# Side-chain replacements in a minibinder against a Nitrosomonas PEP-CTERM protein

The starting design was a 78-residue helical minibinder modelled against a PEP-CTERM sorting domain-containing protein from Nitrosomonas.

Target sequence: MHTLYRSLVIASSIAAAPLANASLIDFQGEPVGTYAGNTTTLLVDGTSVRFSGLGLQIRDLTPVFPSESSRVLSSLHDGQEITMELLGGATTNSLTFHNWISGVYTSEVDTIFVQAFDVANSLLGSVTSSDEFINLNFTGMARITFDDFTAGDGYLLDDFQYTVTAVPEPATWALMLFGLGGLVSIHHRKRTVQA

Starting binder: SRRLHFRLLAKNTRAQLEAAAAHLQAEIDSYDPDDVPESVWDLYDMAMYLLENPEAQETLDYEAFERYRERQRRARRQ

Modelled complex:
């Protein structure tokens, strides 16, 4: 029995090699302009990440800010929610992004409201901030929403940095469960069924 | 923020400010008049303010720009 399950150490070895490197979405490869269907899905380091929102677009800041040469995520419509989703059951425990729209005026407050949700769409937490760089450290974030409470400012978001939490392959997960469960069940069945 | 964007735009040369204003004007013209994002108008107003008031690139008087911006927003609402 134990000799056969040295072959199953593969499942244990797989689980011991979590993803360690941060991913970055800086939009520099994205075409300027509005996304058809108000959505785009980017494949980043093996994980699909979907952005959506009414009027979702890429703006090129270089013609206006040549010293800052960058493409950024935006929306045509002020106050419209932008959503970022890690697909395929992927999650992250840490997200940092550049909030270009932050600022405070006596008559207007440039704040962003950010909510994070797990794979079951349950709220993990929220941040309200006017900081240029914002960091979320909720465990198991799969969907993040961005809401601009300030009238007329819109979104200029960039440099999304995160580390994907490794999600075991369904087959690997099943092998680990069936390996442990099957061993116990077969052993129990041979002894208990005789009763 | 508008204040950060103002300081960044103030780093531009005069030729770069003219190019930025022309780019932003073209972007504004690409929208239906009532659908222009406020952030696009804000950057346009900043570029035009700095072009019309060259000393503002050195003084960086953001409060003076905000008074200019409010006048421009009111004028557009006629």
């Amino acid at each position: 029995m134990h000799t056969l399950y040295r072959s199953l150490v593969i499942a244990s070895s797989i689980a011991a090699a979590p993803l360690a490197n941060a991913s970055l979405i800086d939009f520099q490869g994205e075409p300027v302009g509005t996304y058809a269907g108000n959505t785009t899905t980017l494949l980043v380091d093996g994980t699909s990440v979907r952005f959506s929102g009414l009027g979702l677009q890429i703006r090129d800041l270089t013609p206006v800010f040549p010293s800052e040469s960058s493409r950024v995520l935006s929306s045509l419509h002020d106050g419209q929610e932008i959503t970022m989703e890690l697909l395929g059951g992927a999650t992250t425990n840490s997200l940092t992004f550049h909030n270009w729209i932050s600022g405070v005026y006596t008559s207007e407050v440039d704040t962003i409201f950010v909510q994070a949700f797990d794979v079951a769409n349950s709220l993990l937490g929220s941040v309200t901030s006017s900081d240029e760089f914002i960091n979320l450290n909720f465990t198991g974030m799969a969907r993040i929403t961005f809401d601009d409470f300030t009238a007329g400012d819109g979104y200029l978001l960039d440099d999304f940095q995160y580390t994907v939490t490794a999600v075991p392959e369904p087959a690997t997960w099943a092998l680990m469960l069936f390996g442990l469960g099957g061993l116990v069940s077969i052993h129990h069945r041979k002894r208990t069924v005789q009763a | 923020s508008r204040r950060l964007h103002f300081r960044l735009l103030a780093k531009n040369t005069r030729a770069q400010l003219e190019a930025a204003a022309a780019h932003l004007q073209a972007e504004i013209d690409s929208y239906d008049p009532d659908d222009v994002p406020e952030s696009v108008w804000d950057l346009y107003d900043m570029a035009m303010y700095l072009l019309e008031n060259p000393e503002a690139q050195e003084t960086l008087d953001y409060e003076a720009f905000e008074r200019y911006r409010e006048r421009q927003r009111r004028a557009r609402r006629q």

All structures and binding effects described here were computed, and none was measured.

The binder's first two helices lay against the target's P63–P66 segment. Binder H5, L8, L9 and L43 surrounded target F65, L9 and L24 touched target V64, and H23 and Q16 met target P63 and P66, respectively. Salt bridges joined binder E27 to target R59 and binder R2 to target D153. Each round was built on and compared with the baseline, the best design up to that point.

## Round 1: K11A/A20M/L43S

Predicted affinity was lower with K11A/A20M/L43S, and the baseline stayed. No reliable pose emerged, leaving only the old contacts to interpret. Binder L43 had rested on target F65, and serine would cover less of that ring. Methionine may have been too bulky at position 20, near target P63 and V64, while K11 had only grazed the target.

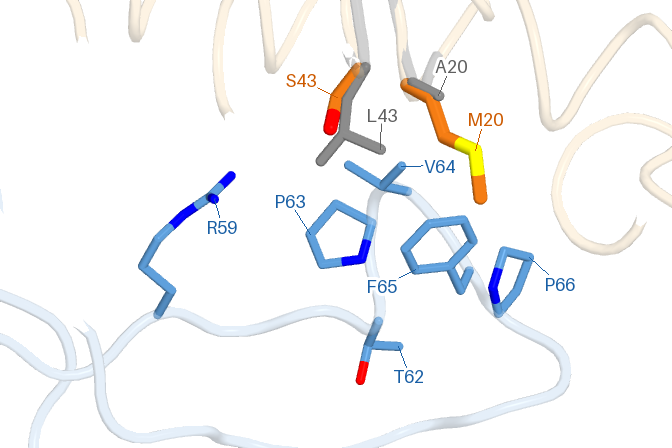
L43S and A20M laid onto the earlier pose near target P63, V64 and F65, with old side chains in gray, new ones in orange and target residues in blue. Here and below, any dashes link polar atoms that lie close in one sampled model; the text goes by what most predictions agree on, which may be fewer bonds.

## Round 2: L9V/E27S/E38R/R69N

L9V/E27S/E38R/R69N was predicted to be deleterious and was discarded. The variant could not be placed with confidence. Valine shortened a side chain that had reached target V64 and F65, and serine removed the charge paired with target R59. Either loss seemed more relevant than the changes at binder E38 and R69, which had made little contact.

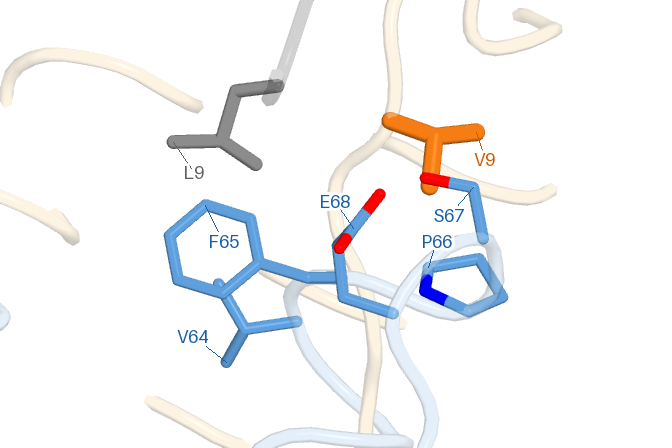
L9V laid onto the earlier pose beside target V64 and F65.

## Round 3: S39Y

S39Y raised predicted affinity and became the baseline. Serine had scarcely reached the target, whereas tyrosine hydrogen-bonded to target R59 and lay against I101 and G154. A long aromatic side chain with a polar tip apparently suited this mixed surface. The pose also shifted: binder L4 met target E132 and binder E38 formed a backbone hydrogen bond with target G152, while the R2 bridge to target D153 and the P37 contact with target L76 disappeared.

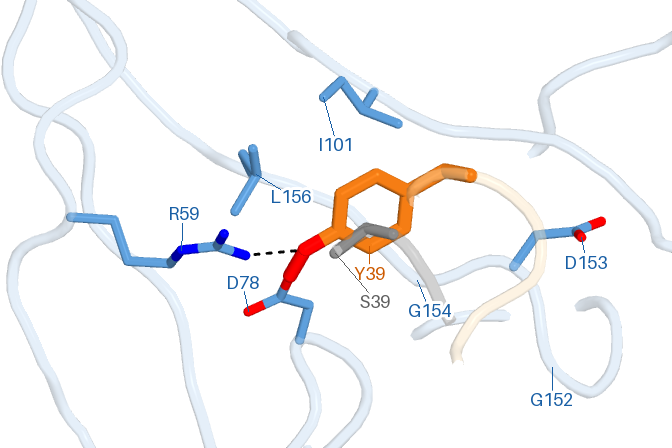
S39Y with target R59, I101 and G154.

## Round 4: H23Y

H23Y lowered predicted affinity and was not kept. Tyrosine extended the histidine's contact with target P63 to include V64. Elsewhere, however, binder L4 left target E132, binder L8 left target W100, and the backbone bond to target G152 was lost. In this background, the distant losses may have outweighed the local gain.

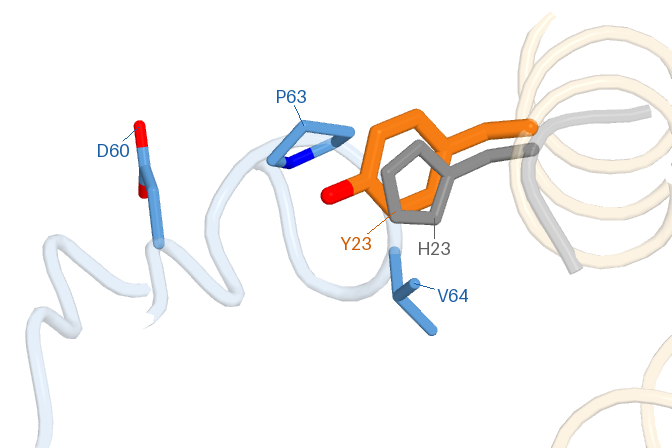
H23Y with target D60, P63 and V64.

## Round 5: R2Y/L9K/L24R

With R2Y/L9K/L24R, predicted affinity was much lower, so the baseline stood. The binding arrangement was uncertain. Both leucines had covered target V64, and L9 also F65, so their replacements probably brought charges onto a nonpolar patch. Tyrosine also could not sustain the salt bridge that binder R2 had been making with target E108.

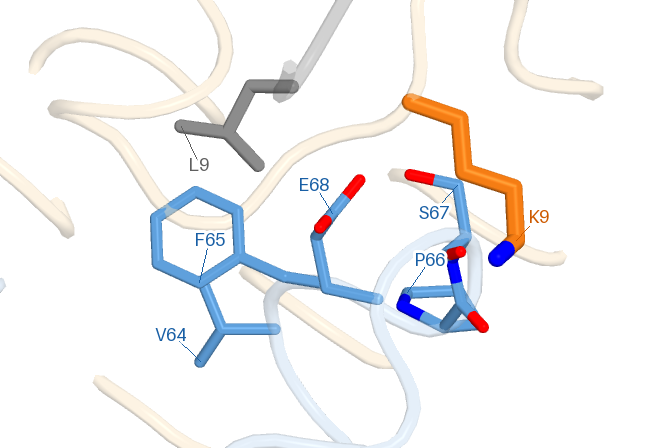
L9K laid onto the earlier pose beside target V64 and F65.

## Round 6: L8G/L24R/E38L

L8G/L24R/E38L was predicted to be strongly deleterious and was rejected, with no dependable pose. Glycine removed the side chain that had touched target F65, E68 and W100, and it also tends to destabilize helices. Arginine again replaced a leucine on target V64. Binder E38 had bonded to target G152 through its backbone, so the role of that replacement was less clear.

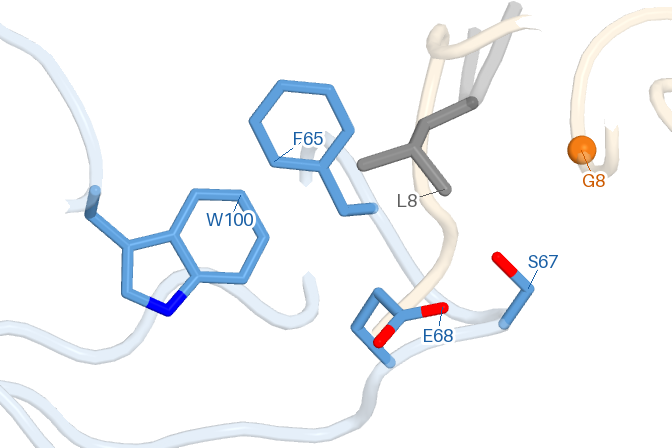
L8G laid onto the earlier pose near target F65, E68 and W100.

## Round 7: H5E/N12L/E27P

Predicted affinity fell sharply with H5E/N12L/E27P, which was dropped. No pose was well defined. Binder H5 had touched target F65 and W100 and bonded to the W100 backbone, a setting that may not suit a carboxylate. Leucine could not reproduce the N12 hydrogen bond to the target V64 backbone. Proline removed the bridge to target R59 and risked distorting the binder's second helix.

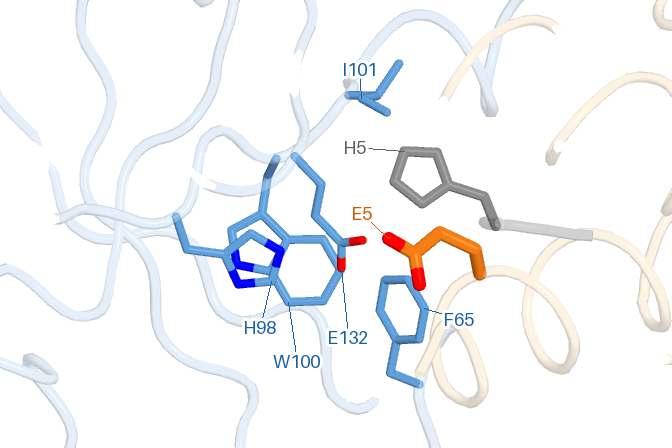
H5E with target F65, W100 and I101.

## Round 8: A15E/E27G/Y39S

A15E/E27G/Y39S gave much lower predicted affinity and left the baseline in place. The model found no convincing pose. Target R59 stood to lose both its salt bridge with binder E27 and its hydrogen bond with binder Y39. Reversing the round 3 gain probably contributed, whereas binder A15 had made no consistent contact.

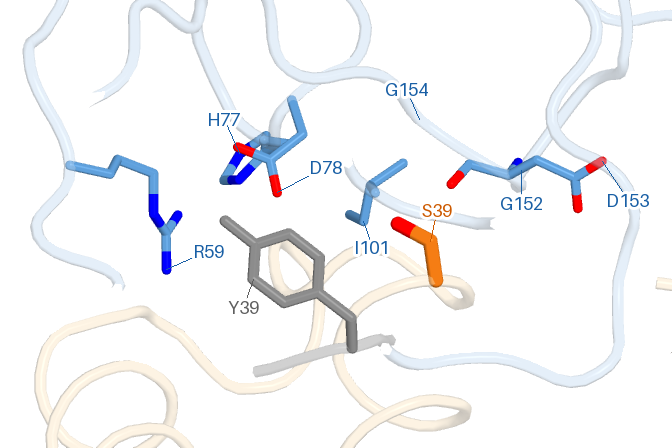
Y39S with target R59, I101 and G154.

## Round 9: R2K/N12E/P37Q/E66D

R2K/N12E/P37Q/E66D was predicted to be beneficial, and all four replacements were carried forward. Lysine exchanged the bridge to target E108 for one to D110, lay on Y105 and made a backbone bond with S102. Where proline had barely made contact, glutamine hydrogen-bonded to the backbone of target H77, D153 and G154, as its amide is well equipped to do. Binder D66 newly touched target T106.

Binder E12 stayed on target P66 but lost the bond to V64. Elsewhere, binder A20 reached target V64 as L9 left it, and binder R69 engaged target Y105. The gain could not be assigned to one replacement.

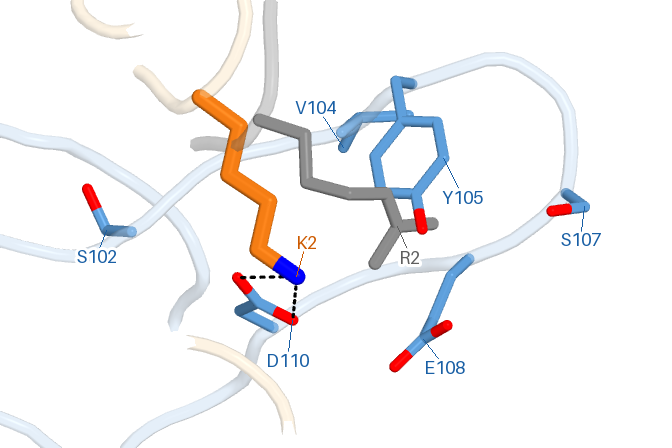
R2K with target S102, Y105, E108 and D110.

## Round 10: H5Q/L8I/H23Y

Predicted affinity was higher with H5Q/L8I/H23Y, which became the baseline. Glutamine preserved the histidine's contacts with target F65 and W100, including the backbone hydrogen bond, but lost I101. Isoleucine kept target F65 and E68 and added W100. Tyrosine covered target P63 and V64 and this time also bonded to the D60 backbone. New hydrogen bonds elsewhere included one from binder Q37 to the target S75 backbone.

H23Y had been unfavorable alone in round 4, so either its effect depended on the background or its companions compensated for it.

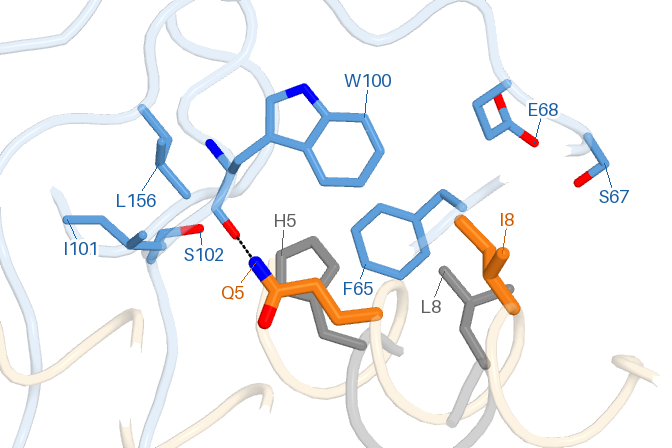
H5Q and L8I with target F65, E68 and W100.

## Round 11: Q16E/L43Q/Y62F

Q16E/L43Q/Y62F increased predicted affinity and was retained. Binder E16 remained on target P66 and binder F62 on target Y105. Binder Q43 touched target V64 as well as F65, suggesting that a polar residue could serve here if long enough, unlike the serine of round 1. Binder K2 gained a bridge to target E108 and a backbone bond to Y105, but several other hydrogen bonds were lost, so the contacts only partly explained the result.

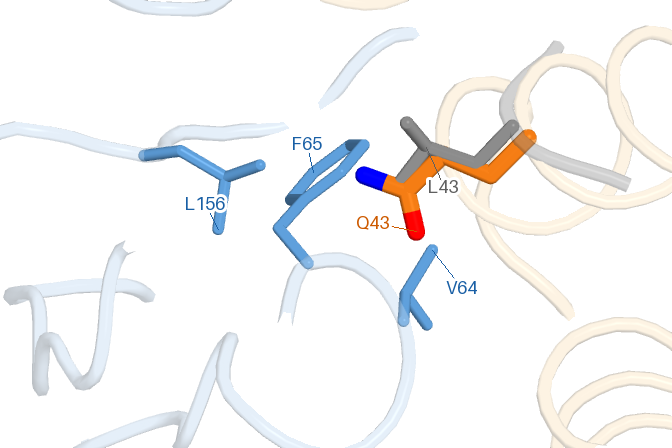
L43Q with target V64, F65 and L156.

## Round 12: K2Y/Q5M/E38D/V40E

K2Y/Q5M/E38D/V40E was predicted to be highly deleterious and was set aside. Its pose was unresolved. Tyrosine removed the charge that had paired with target E108 and D110, and methionine lacked the amide that probably bonded to the target W100 backbone. Binder E38 had touched target D153 and V40 had only brushed target R59, so their replacements were harder to interpret.

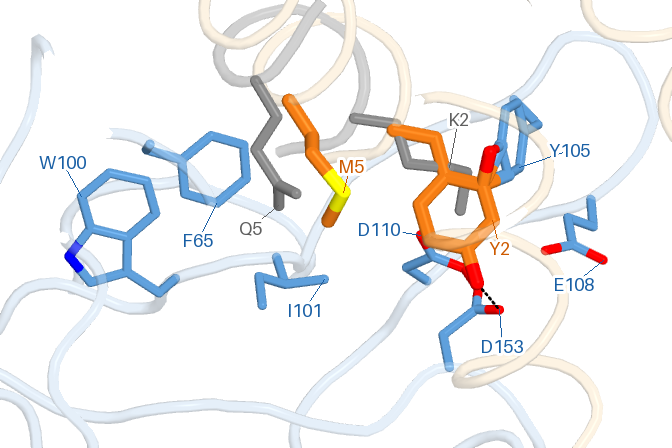
K2Y and Q5M with target F65, W100, Y105, E108 and D110.

## Round 13: K2M/L4R/D45N

The predicted effect of K2M/L4R/D45N was beneficial, and the variant became the baseline. Methionine gave up the bridges to target E108 and D110 but kept the packing and backbone bond with Y105. Charge at position 2 was therefore dispensable here, and the earlier tyrosine variants may have suffered from ring bulk or from their other replacements.

Binder R4 no longer touched target W100, but stayed on E132 and formed a salt bridge with E68, plausibly matching these acidic neighbors better than leucine had. Position 45 made no stable contact before or after. Binder D66 traded its hydrogen bonds with target S107 for one with T106.

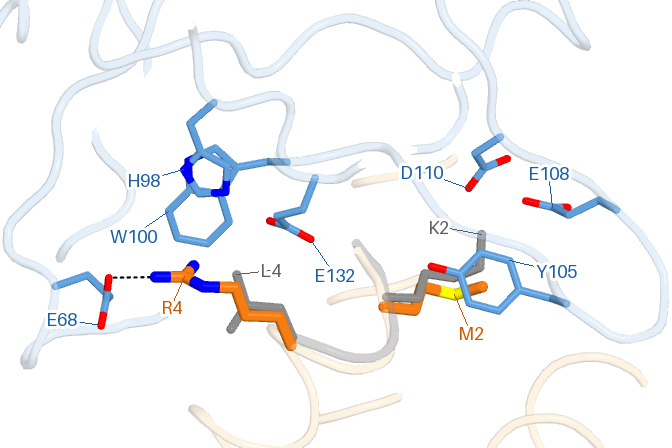
K2M and L4R with target E68, Y105, E108, D110 and E132.

## Round 14: L9I/E12F/Y23N

L9I/E12F/Y23N greatly reduced predicted affinity and was not adopted. No trustworthy pose was obtained. All three positions had lined the same target segment, with L9 on F65, E12 on P66 and Y23 on P63 and V64. Isoleucine's branching, phenylalanine's bulk or asparagine's shorter reach could each have spoiled the fit.

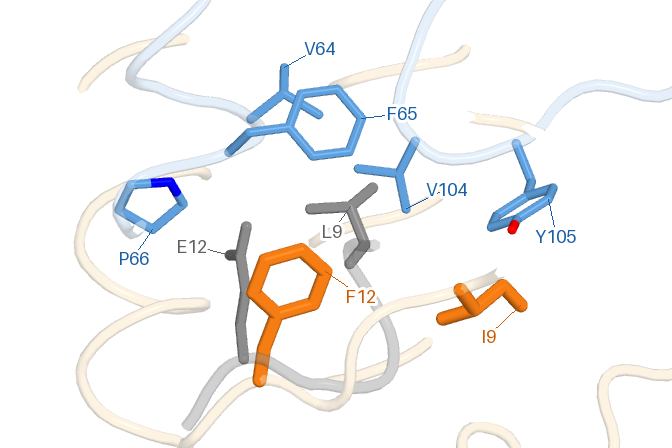
E12F and L9I with target V64, F65 and P66.

## Round 15: A20S/V40S/D66N

Predicted affinity was far lower with A20S/V40S/D66N, and the baseline was unchanged. Binder S20 stayed on target V64 and added hydrogen bonds to the P63 and V64 backbone, while position 40 remained marginal. Binder N66 kept a bond to target T106 and touched Y105, but lost the bond to the T106 backbone. Binder S1, E16 and Q37 lost contacts with target S102, P66 and S75, respectively, although other contacts formed. Burying a hydroxyl may have cost more than its bonds returned, but the contacts did not explain so large a drop.

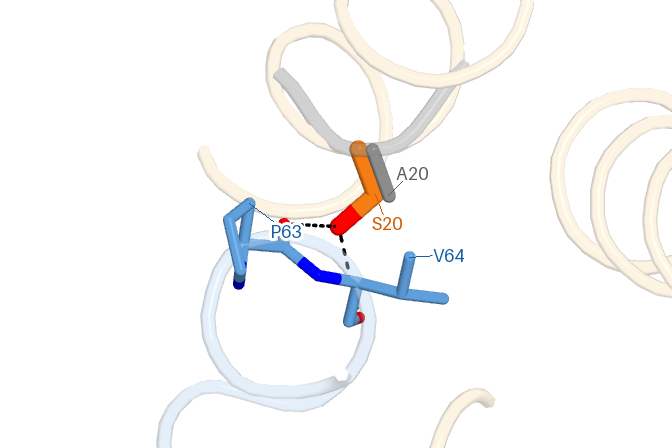
A20S with target P63 and V64.

## Round 16: I8T/A20Q/F62L/R69N

I8T/A20Q/F62L/R69N was predicted to be strongly deleterious and was discarded without yielding a clear pose. Threonine offered less nonpolar surface to target F65, and glutamine may have crowded target V64. Leucine removed the ring that had lain against target Y105, and asparagine could not maintain the salt bridge from binder R69 to target E108.

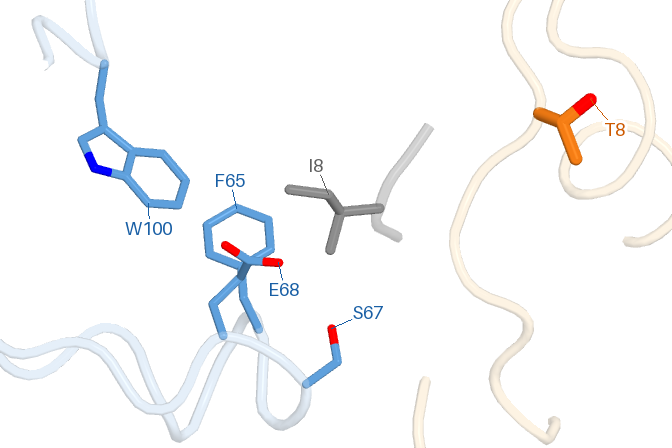
I8T laid onto the earlier pose near target F65, E68 and W100.

## The final design and what the target favors

The round 13 design was the best overall, with a confidently modelled interface and much higher predicted affinity than the starting design.

Final binder: SMRRQFRILAKETRAELEAAAAYLQAEIDSYDPDDVQEYVWDQYNMAMYLLENPEAQETLDFEAFDRYRERQRRARRQ

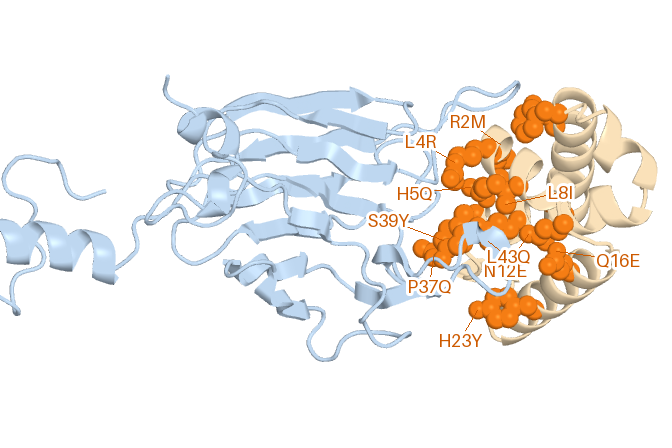
The whole final complex, with the target in pale blue, the binder in pale orange and side chains that differ from the start as orange spheres.

The predictions favored close cover of target P63–P66: isoleucine or leucine at binder position 8, leucine at 9 and 24, alanine at 20, and a long side chain such as glutamine at 43. Glutamine also suited positions 5 and 37, where it reached the target backbone. Target R59 was best served by binder E27 together with Y39, the only replacement predicted to help when tested alone.

Around this core, the favored design placed M2 and F62 against target Y105, D66 at target T106, R4 by target E68, and R69 and R73 by target E108. Because most replacements came in groups, these preferences remained inferences. The predictions argued against charged residues at binder positions 9 and 24, small ones at 8, anything larger than alanine at 20, tyrosine at 2, and loss of the glutamate at 27.